Side-chain changes in a minibinder for a bacterial ribosomal protein N-acetylase

The site on this target, a bacterial acetyltransferase, poses a problem of mixed chemistry. Aromatic and aliphatic side chains lie among charged ones, many of them on loops, so a binder has to cover nonpolar surface without leaving buried polar groups unpaired.

Target sequence: MAEIETARLRLRPYTLDDVDKLSVILSNPEVMKYSPRGVIPKGKEKQVTREILEYFIEHWEKYGFGVWAVIEKTSRKLIGHCGLNCLPNTPDIEVIYRFDQNYWNQGIATEAAKAAINYGFESAKLYKIVAIASPKHIASRRVMEKAGLVYEKDAHFYKTDVVYYSILRENWQPDYF

Starting binder, 78 residues: SDIEFDDFPEDDQKLIRKLKKELKSGKRTPEEAMDAVLDYVDENGSDDSSLYLFYIMKALGEDLPGVNKVYLRFWLIF

The predicted pose of the binder on its target:
């Protein structure tokens, strides 16, 4: 699996040793506010987080791209994740990102998303990258826009209305991050 | 921390058996089964609806791993 360095971040493979730290991040209701069914059920946080990590690890093995653990370089702290995920039952590849609340509004999600998109186009040879979010998740939509994605359409997924943003490889301009 | 299938109310057990049969025969996809469970939980759930959904989906997915992957996507999306 590839590692990526940016100005502030190291994107590394997840391991199952990350369960405890990631489960704390995913247990925060504000972090999960815009997920279709909200937070992970109380008492199930570590079990579900372990299954999520197993999914991310398997995705990397199967496709040669996936979701990275994101480490802040100076503190060496796991602060969230960002990467590329196959949308089920479609040919679409989405960029996803989720971060500890203490790291919001610092340009970190944009920095990570740009790095993931660059990997998707340069290394994984993708032609299109998409992102979806609740229409109400304004901060996530701003990250999409700053990373170069453009609103394409409204969509509906698992009984949830979403906005659908995309970028084509032919319109993508490599950037330093 | 785990609950057993026999601990579910009879109506829940009936739903789970029906959906397992339809999934195994290919008459219903994992995504369609998820939609059916969501409708059922919304009609029959209470303040603990996300834990109730969790238990139903785990019982349904015990020998149907595609169902578990669909369920995890609630927390991967966005």
């Amino acid at each position: 699996m590839a590692e990526i360095e940016t100005a502030r971040l190291r994107l590394r493979p997840y391991t199952l040793d990350d369960v405890d730290k990631l489960s704390v991040i995913l247990s925060n209701p504000e972090v999960m506010k815009y997920s279709p069914r909200g937070v992970i059920p109380k008492g199930k946080e570590k079990q579900v987080t372990r299954e999520i990590l197993e999914y991310f690890i398997e995705h990397w093995e199967k496709y040669g791209f996936g979701v990275w653990a994101v480490i802040e370089k100076t503190s060496r702290k796991l602060i969230g994740h960002c990467g590329l995920n196959c949308l089920p039952n479609t040919p679409d590849i989405e960029v996803i990102y989720r971060f500890d609340q203490n790291y919001w509004n610092q340009g970190i999600a944009t920095e990570a998303a740009k790095a993931a998109i660059n990997y998707g186009f340069e290394s994984a040879k993708l032609y299109k990258i998409v992102a979806i979010a609740s229409p109400k998740h304004i901060a996530s939509r701003r990250v999409m826009e700053k990373a170069g994605l453009v609103y394409e359409k409204d969509a509906h997924f698992y009984k949830t209305d979403v906005v659908y943003y995309s970028i084509l490889r032919e319109n993508w301009q490599p950037d330093y991050f | 921390s785990d609950i057993e299938f026999d601990d579910f109310p009879e109506d829940d057990q009936k739903l789970i058996r029906k959906l397992k049969k339809e999934l195994k025969s290919g008459k219903r996809t994992p995504e369609e089964a998820m939609d059916a469970v969501l409708d059922y939980v919304d009609e029959n759930g209470s303040d603990d609806s996300s834990l109730y959904l969790f238990y139903i989906m785990k019982a349904l997915g015990e020998d149907l791993p595609g169902v578990n992957k669909v369920y995890l996507r609630f927390w991967l999306i966005f």

All structures and outcomes here are computed predictions, plausible but not verified by experiment. Every mutation is made in the binder, on the best design so far.

1. In the Trp75→Leu variant, the binder's predicted hold on the target is far stronger. In helix 4, the tryptophan rests against target Met32, Ile40, Pro41 and Val48 and hydrogen-bonds to the backbone of target Gly38. Leucine only grazes this region, and binder Ile77 loses its backbone hydrogen bond to target Arg98. The contacts do not readily explain the gain, though the indole may be too bulky here. Leu75 is carried forward.

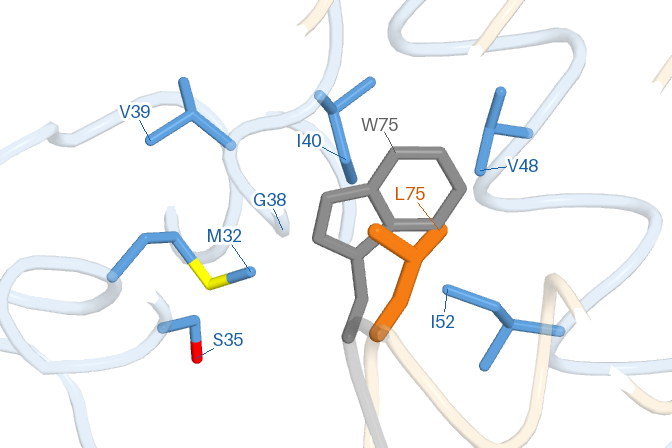
Trp75→Leu near target Met32, Ile40 and Val48, with the old side chain gray, the new one orange and target residues blue. Dashes in these pictures mark polar contacts in a single prediction; the description keeps to bonds found in a majority of the models.

2. Val70→Leu is predicted to be unfavorable for binding. This helix 4 residue keeps its contact with target Tyr158 and adds target Pro88, while binder Ile77 loses target Leu87 and Phe157. The longer side chain may disturb neighboring packing. Val70 stays.

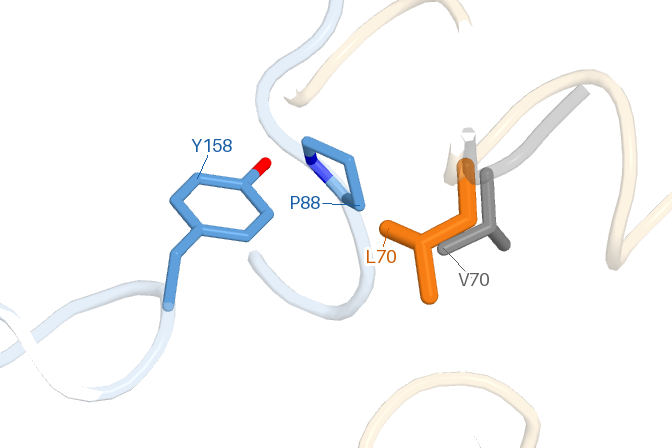
Val70→Leu beside target Pro88 and Tyr158.

3. The binder bearing Arg28→Met is predicted to perform like the best design so far. Neither side chain makes a lasting target contact from this loop, which probably explains why losing the charge matters little. Arg28 stays.

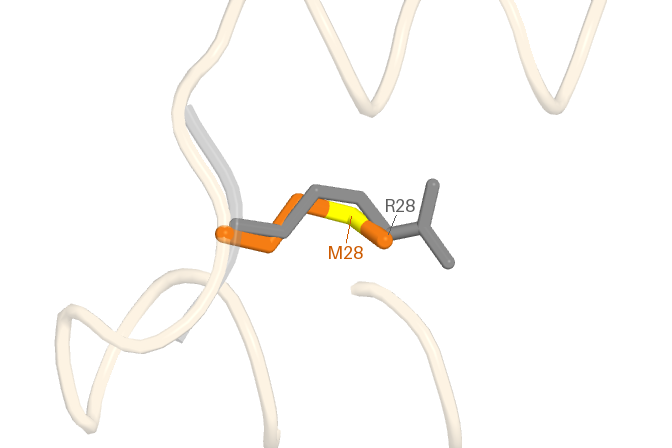
Arg28→Met, with no target residue close enough to draw.

4. The Glu31→Asp candidate is set against the best design so far, and its computed binding is about the same. Glutamate in helix 2 lies against target Pro88 and Asn89. The shorter aspartate gives up the proline but hydrogen-bonds to target Tyr158, apparently an even trade. Glu31 stays.

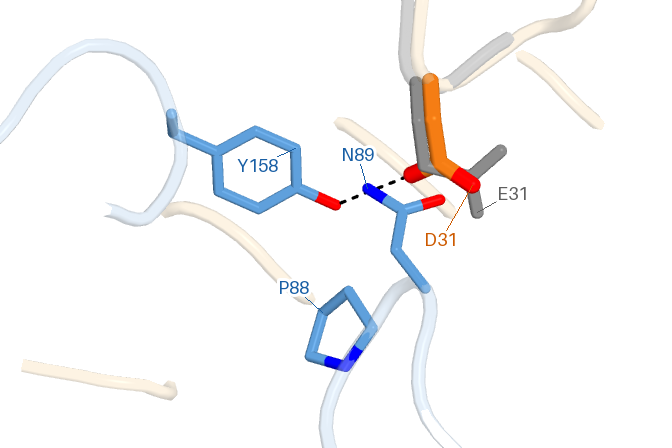
Glu31→Asp with target Pro88, Asn89 and Tyr158.

5. A change is made to the binder: Ile77→Ser. The predicted outcome for binding is an improvement. Isoleucine, in the terminal loop, touches target Leu87, Ile132, Phe157 and Tyr158. Serine keeps only the tyrosine, but the backbone hydrogen bond to target Arg98 returns. A small polar residue may let the main chain settle closer to that arginine. Ser77 is carried forward.

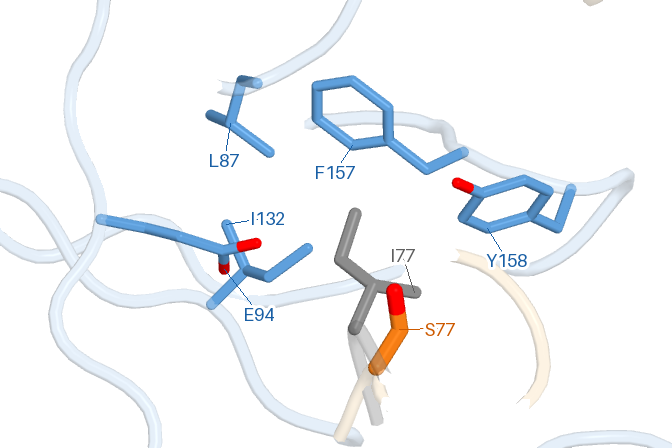
Ile77→Ser among target Leu87, Ile132, Phe157 and Tyr158.

6. Modelled binding under Leu75→Ala is greatly impaired. In the best design so far, Leu75 sits against target Gly38, and its backbone hydrogen-bonds to target Arg98. Alanine loses both and touches target Val39 instead. Taken with the tryptophan result, this suggests that the position suits a side chain of intermediate size. Leu75 stays.

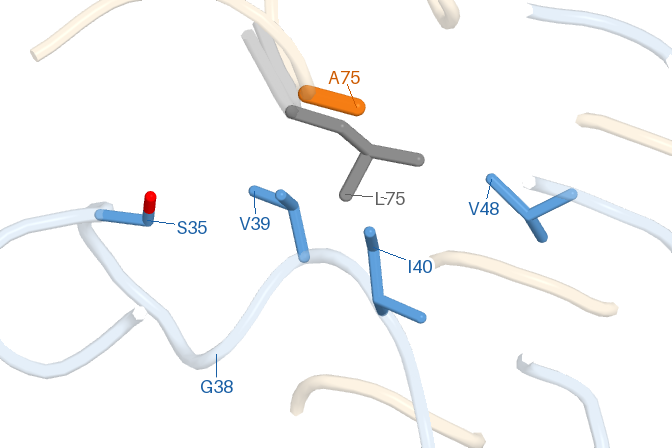
Leu75→Ala near target Gly38, Val39 and Ile40.

7. In the candidate with Leu38→Phe and Tyr71→Phe, the predicted hold on the target is far weaker. In helix 2, Phe38 keeps target Arg37 and Lys159 but loses target Tyr158. In helix 4, residue 71 sheds its hydroxyl and its faint contact with target Pro41. The hydrogen bond from binder Asn68 to target Glu51 also disappears. Either mutation could be responsible, and neither is kept.

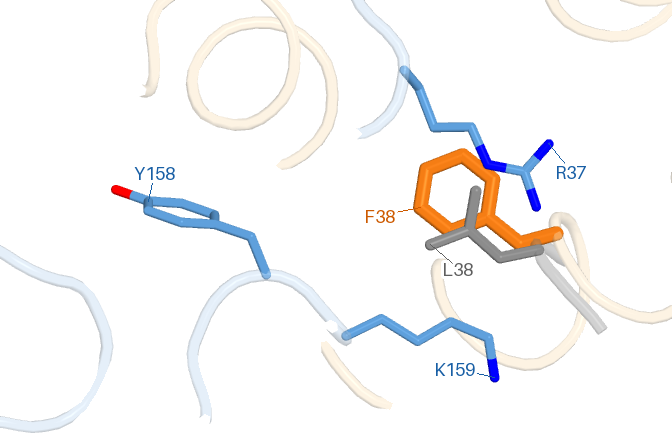
Leu38→Phe with target Arg37, Tyr158 and Lys159.

8. Asp35→Glu together with Ser77→Ile is computed to be unfavorable. Glu35, in helix 2, keeps target Lys159 and adds target Tyr158. Ile77 gains nonpolar contact with target Pro88 and Ile132 but forfeits the backbone bond to target Arg98. The decline fits the earlier preference for serine, although this pair alone cannot separate the two effects. Neither mutation is kept.

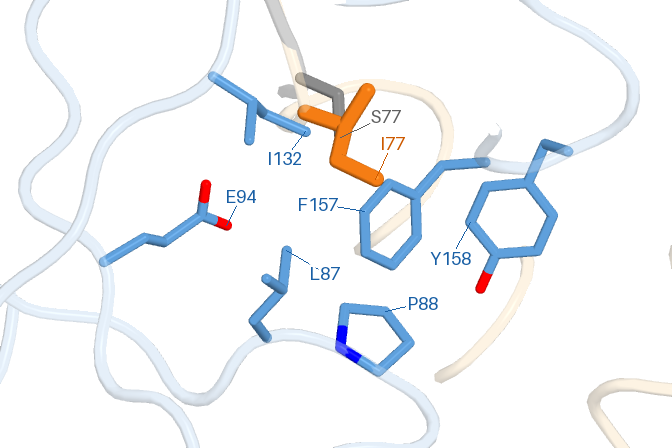
Ser77→Ile near target Pro88, Ile132 and Tyr158.

9. The binder bearing Ser50→Ala is expected to perform like the best design so far. Serine in helix 3 rests on target Val39, whereas alanine brushes target Arg37, Val39 and Pro41. The hydroxyl seems to contribute little. Ser50 stays.

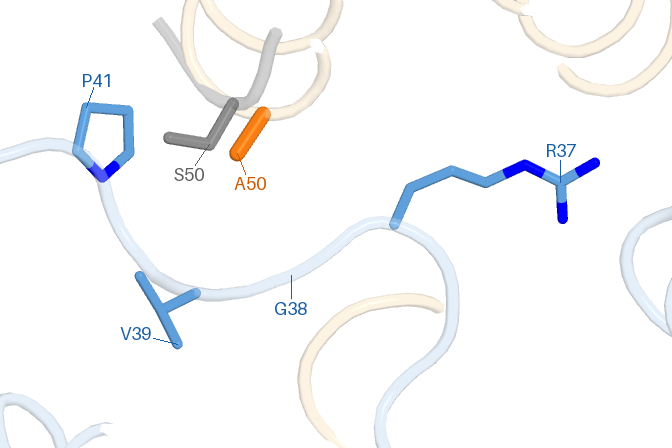
Ser50→Ala beside target Arg37, Val39 and Pro41.

10. The candidate with Asp42→Ser and Phe54→Val is set against the best design so far, and its predicted binding is far inferior. Asp42 in helix 2 forms a salt bridge with target Arg37, and Phe54 in helix 3 covers target Pro41, Lys44 and Val48. With both the charge and the ring removed, the binder cannot be placed reliably on the target. Which loss matters more is unresolved, and both mutations are dropped.

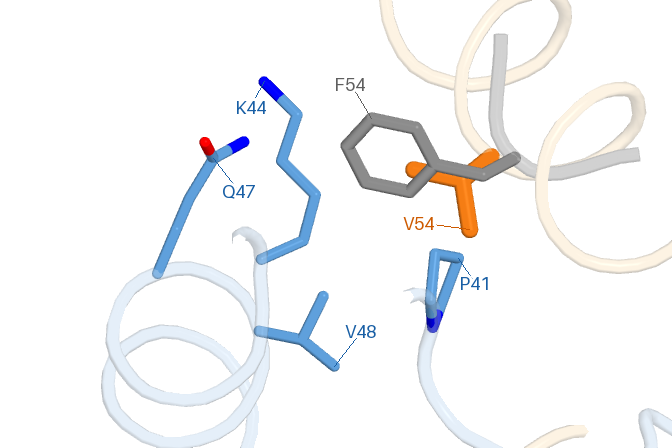
Phe54→Val with target Pro41, Lys44 and Val48.

11. A single change is made: Asp35→Glu. The outcome for computed binding is essentially no change. Both acids lie against target Lys159, and the backbone of binder Leu75 switches its hydrogen bond from target Arg98 to target Ser35. This result points to Ser77→Ile as the likely liability in candidate 8. Asp35 stays.

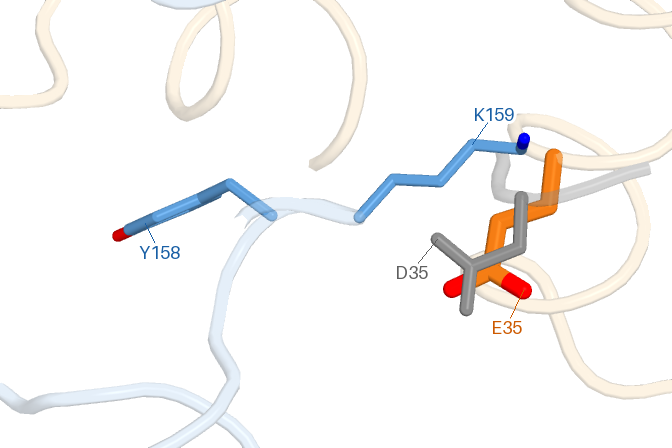
Asp35→Glu beside target Tyr158 and Lys159.

12. Predicted binding under Tyr55→Trp, in binder helix 3, is preserved. Either ring leans on target Lys44, and the larger one finds no new partner. Binder Tyr55 stays.

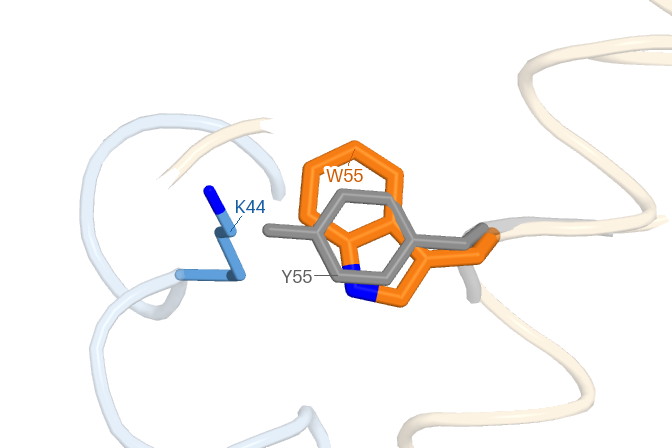
Binder Tyr55→Trp beside target Lys44.

13. In the candidate with Leu60→Val and Arg73→Asn, the modelled hold on the target is stronger. Residue 60, in helix 3, has no lasting target contact in either form. In helix 4, Asn73 retains the hydrogen bond that arginine makes to target Tyr55, adds one to target Asn85 and touches target Pro88. Binder Lys69 also comes to rest on target Tyr55. A compact amide that can both donate and accept hydrogen bonds plausibly suits these partners, but neither mutation is tested alone. Both are carried forward.

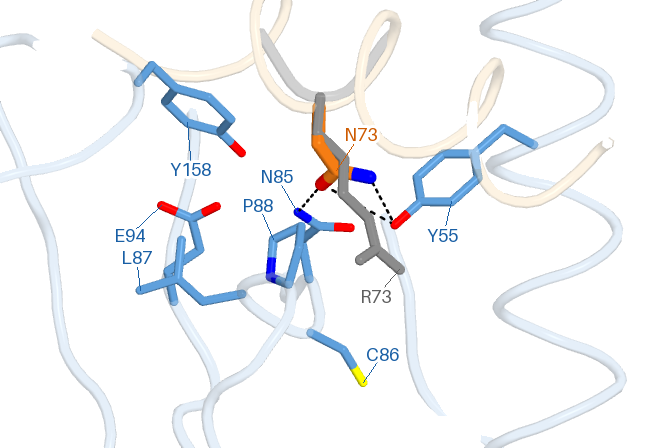
Arg73→Asn among target Tyr55, Asn85 and Pro88.

14. Glu31→Met together with Tyr71→Asp is predicted to be strongly unfavorable. Beforehand, Glu31 contacts target Pro88 and Asn89, and Tyr71 skims target Pro41. Afterward, no dependable bound arrangement emerges. One mutation removes a charge and the other puts a charge in place of a ring, and their effects cannot be separated. Neither is kept.

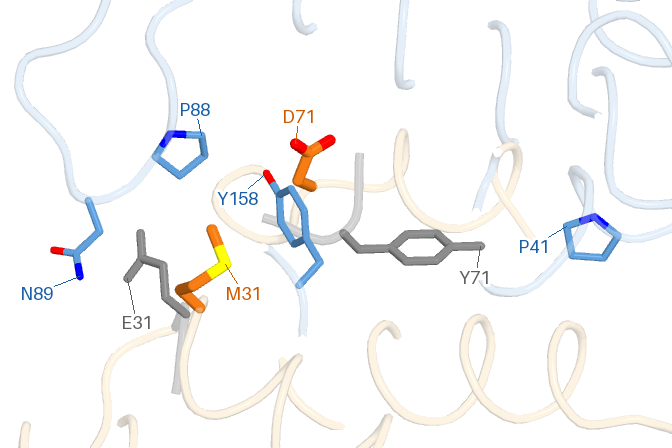
Glu31→Met and Tyr71→Asp overlaid on the earlier design's pose, with target Pro41, Pro88, Asn89 and Tyr158.

15. The binder bearing Tyr71→Val is predicted to fall far short of the best design so far. Its position on the target becomes uncertain, which the tyrosine's slight contact with target Pro41 does not explain. The tyrosine may instead support the binder's own fold or the placement of helix 4, an inference consistent with candidates 7 and 14. Tyr71 stays.

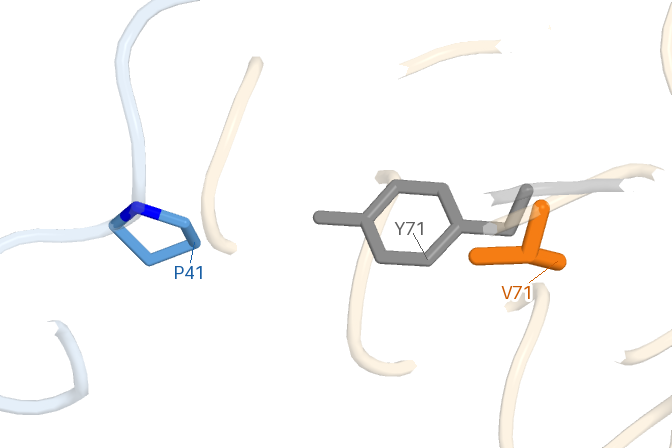
Tyr71→Val near target Pro41.

16. Asp35→Glu, now alongside Val60 and Asn73, is set against the best design so far, and its computed binding is indistinguishable. Either acid again rests on target Lys159, so the extra methylene appears to offer nothing. Asp35 stays.

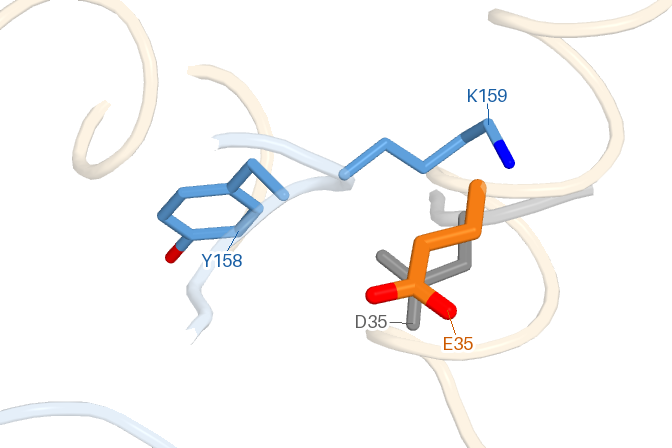
Asp35→Glu with target Tyr158 and Lys159.

17. A change is made to the binder: Asp2→Gln. The predicted outcome for binding is no appreciable change. This loop aspartate forms a salt bridge with target Lys44, while glutamine finds no stable partner. An ion pair so near the chain end may be too mobile and solvated to count for much. Asp2 stays.

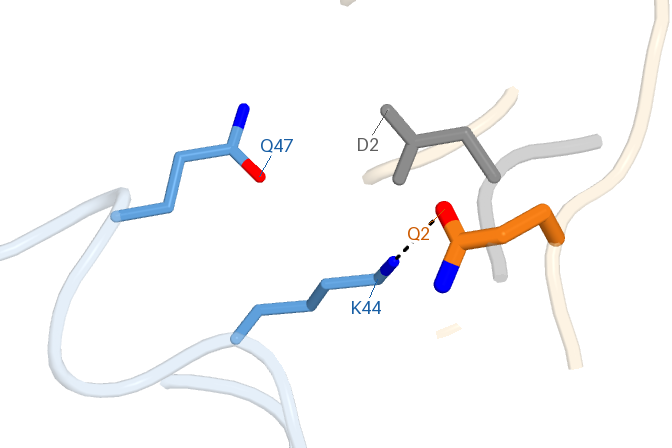
Asp2→Gln near target Lys44 and Gln47.

The best design overall is candidate 13, which carries Leu60→Val, Arg73→Asn, Trp75→Leu and Ile77→Ser. It is predicted to bind far better than the starting design, with a confidently modelled interface.

Final sequence: SDIEFDDFPEDDQKLIRKLKKELKSGKRTPEEAMDAVLDYVDENGSDDSSLYLFYIMKAVGEDLPGVNKVYLNFLLSF

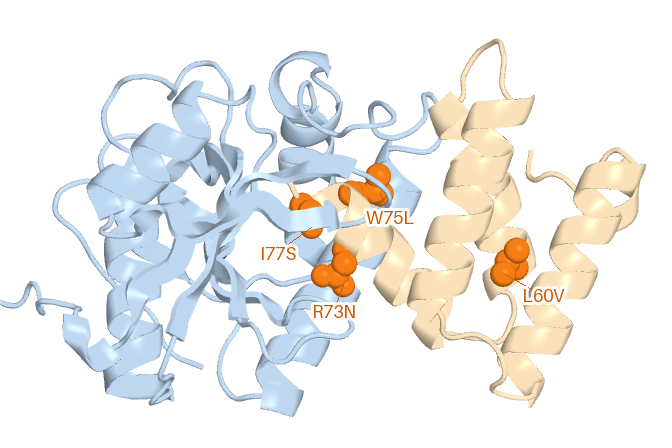
The final complex, with the target pale blue, the binder pale orange and side chains that differ from the start as orange spheres.

The predictions favor a binder whose helix 4 and terminal loop fit closely without excess bulk. That means a medium-sized aliphatic residue at 75 and a small polar one at 77, with both backbones able to reach target Arg98. A short amide at 73 is favored too, though only tested together with Val60. Binder Phe74, Leu76 and Phe78, never varied, supply nonpolar contact around target Pro36, Ile52, Phe56 and Tyr158.

On helices 2 and 3, the favored design pairs binder Asp39 and Asp42 with target Lys159 and Arg37, and binder Lys58 with target Glu51. It also keeps leucine at 38 and an aromatic ring at 54, although the evidence for positions 38, 42 and 54 comes from paired mutations. The predictions argue against tryptophan or alanine at 75, isoleucine at 77, leucine at 70, and replacing Tyr71, however little of the target it touches.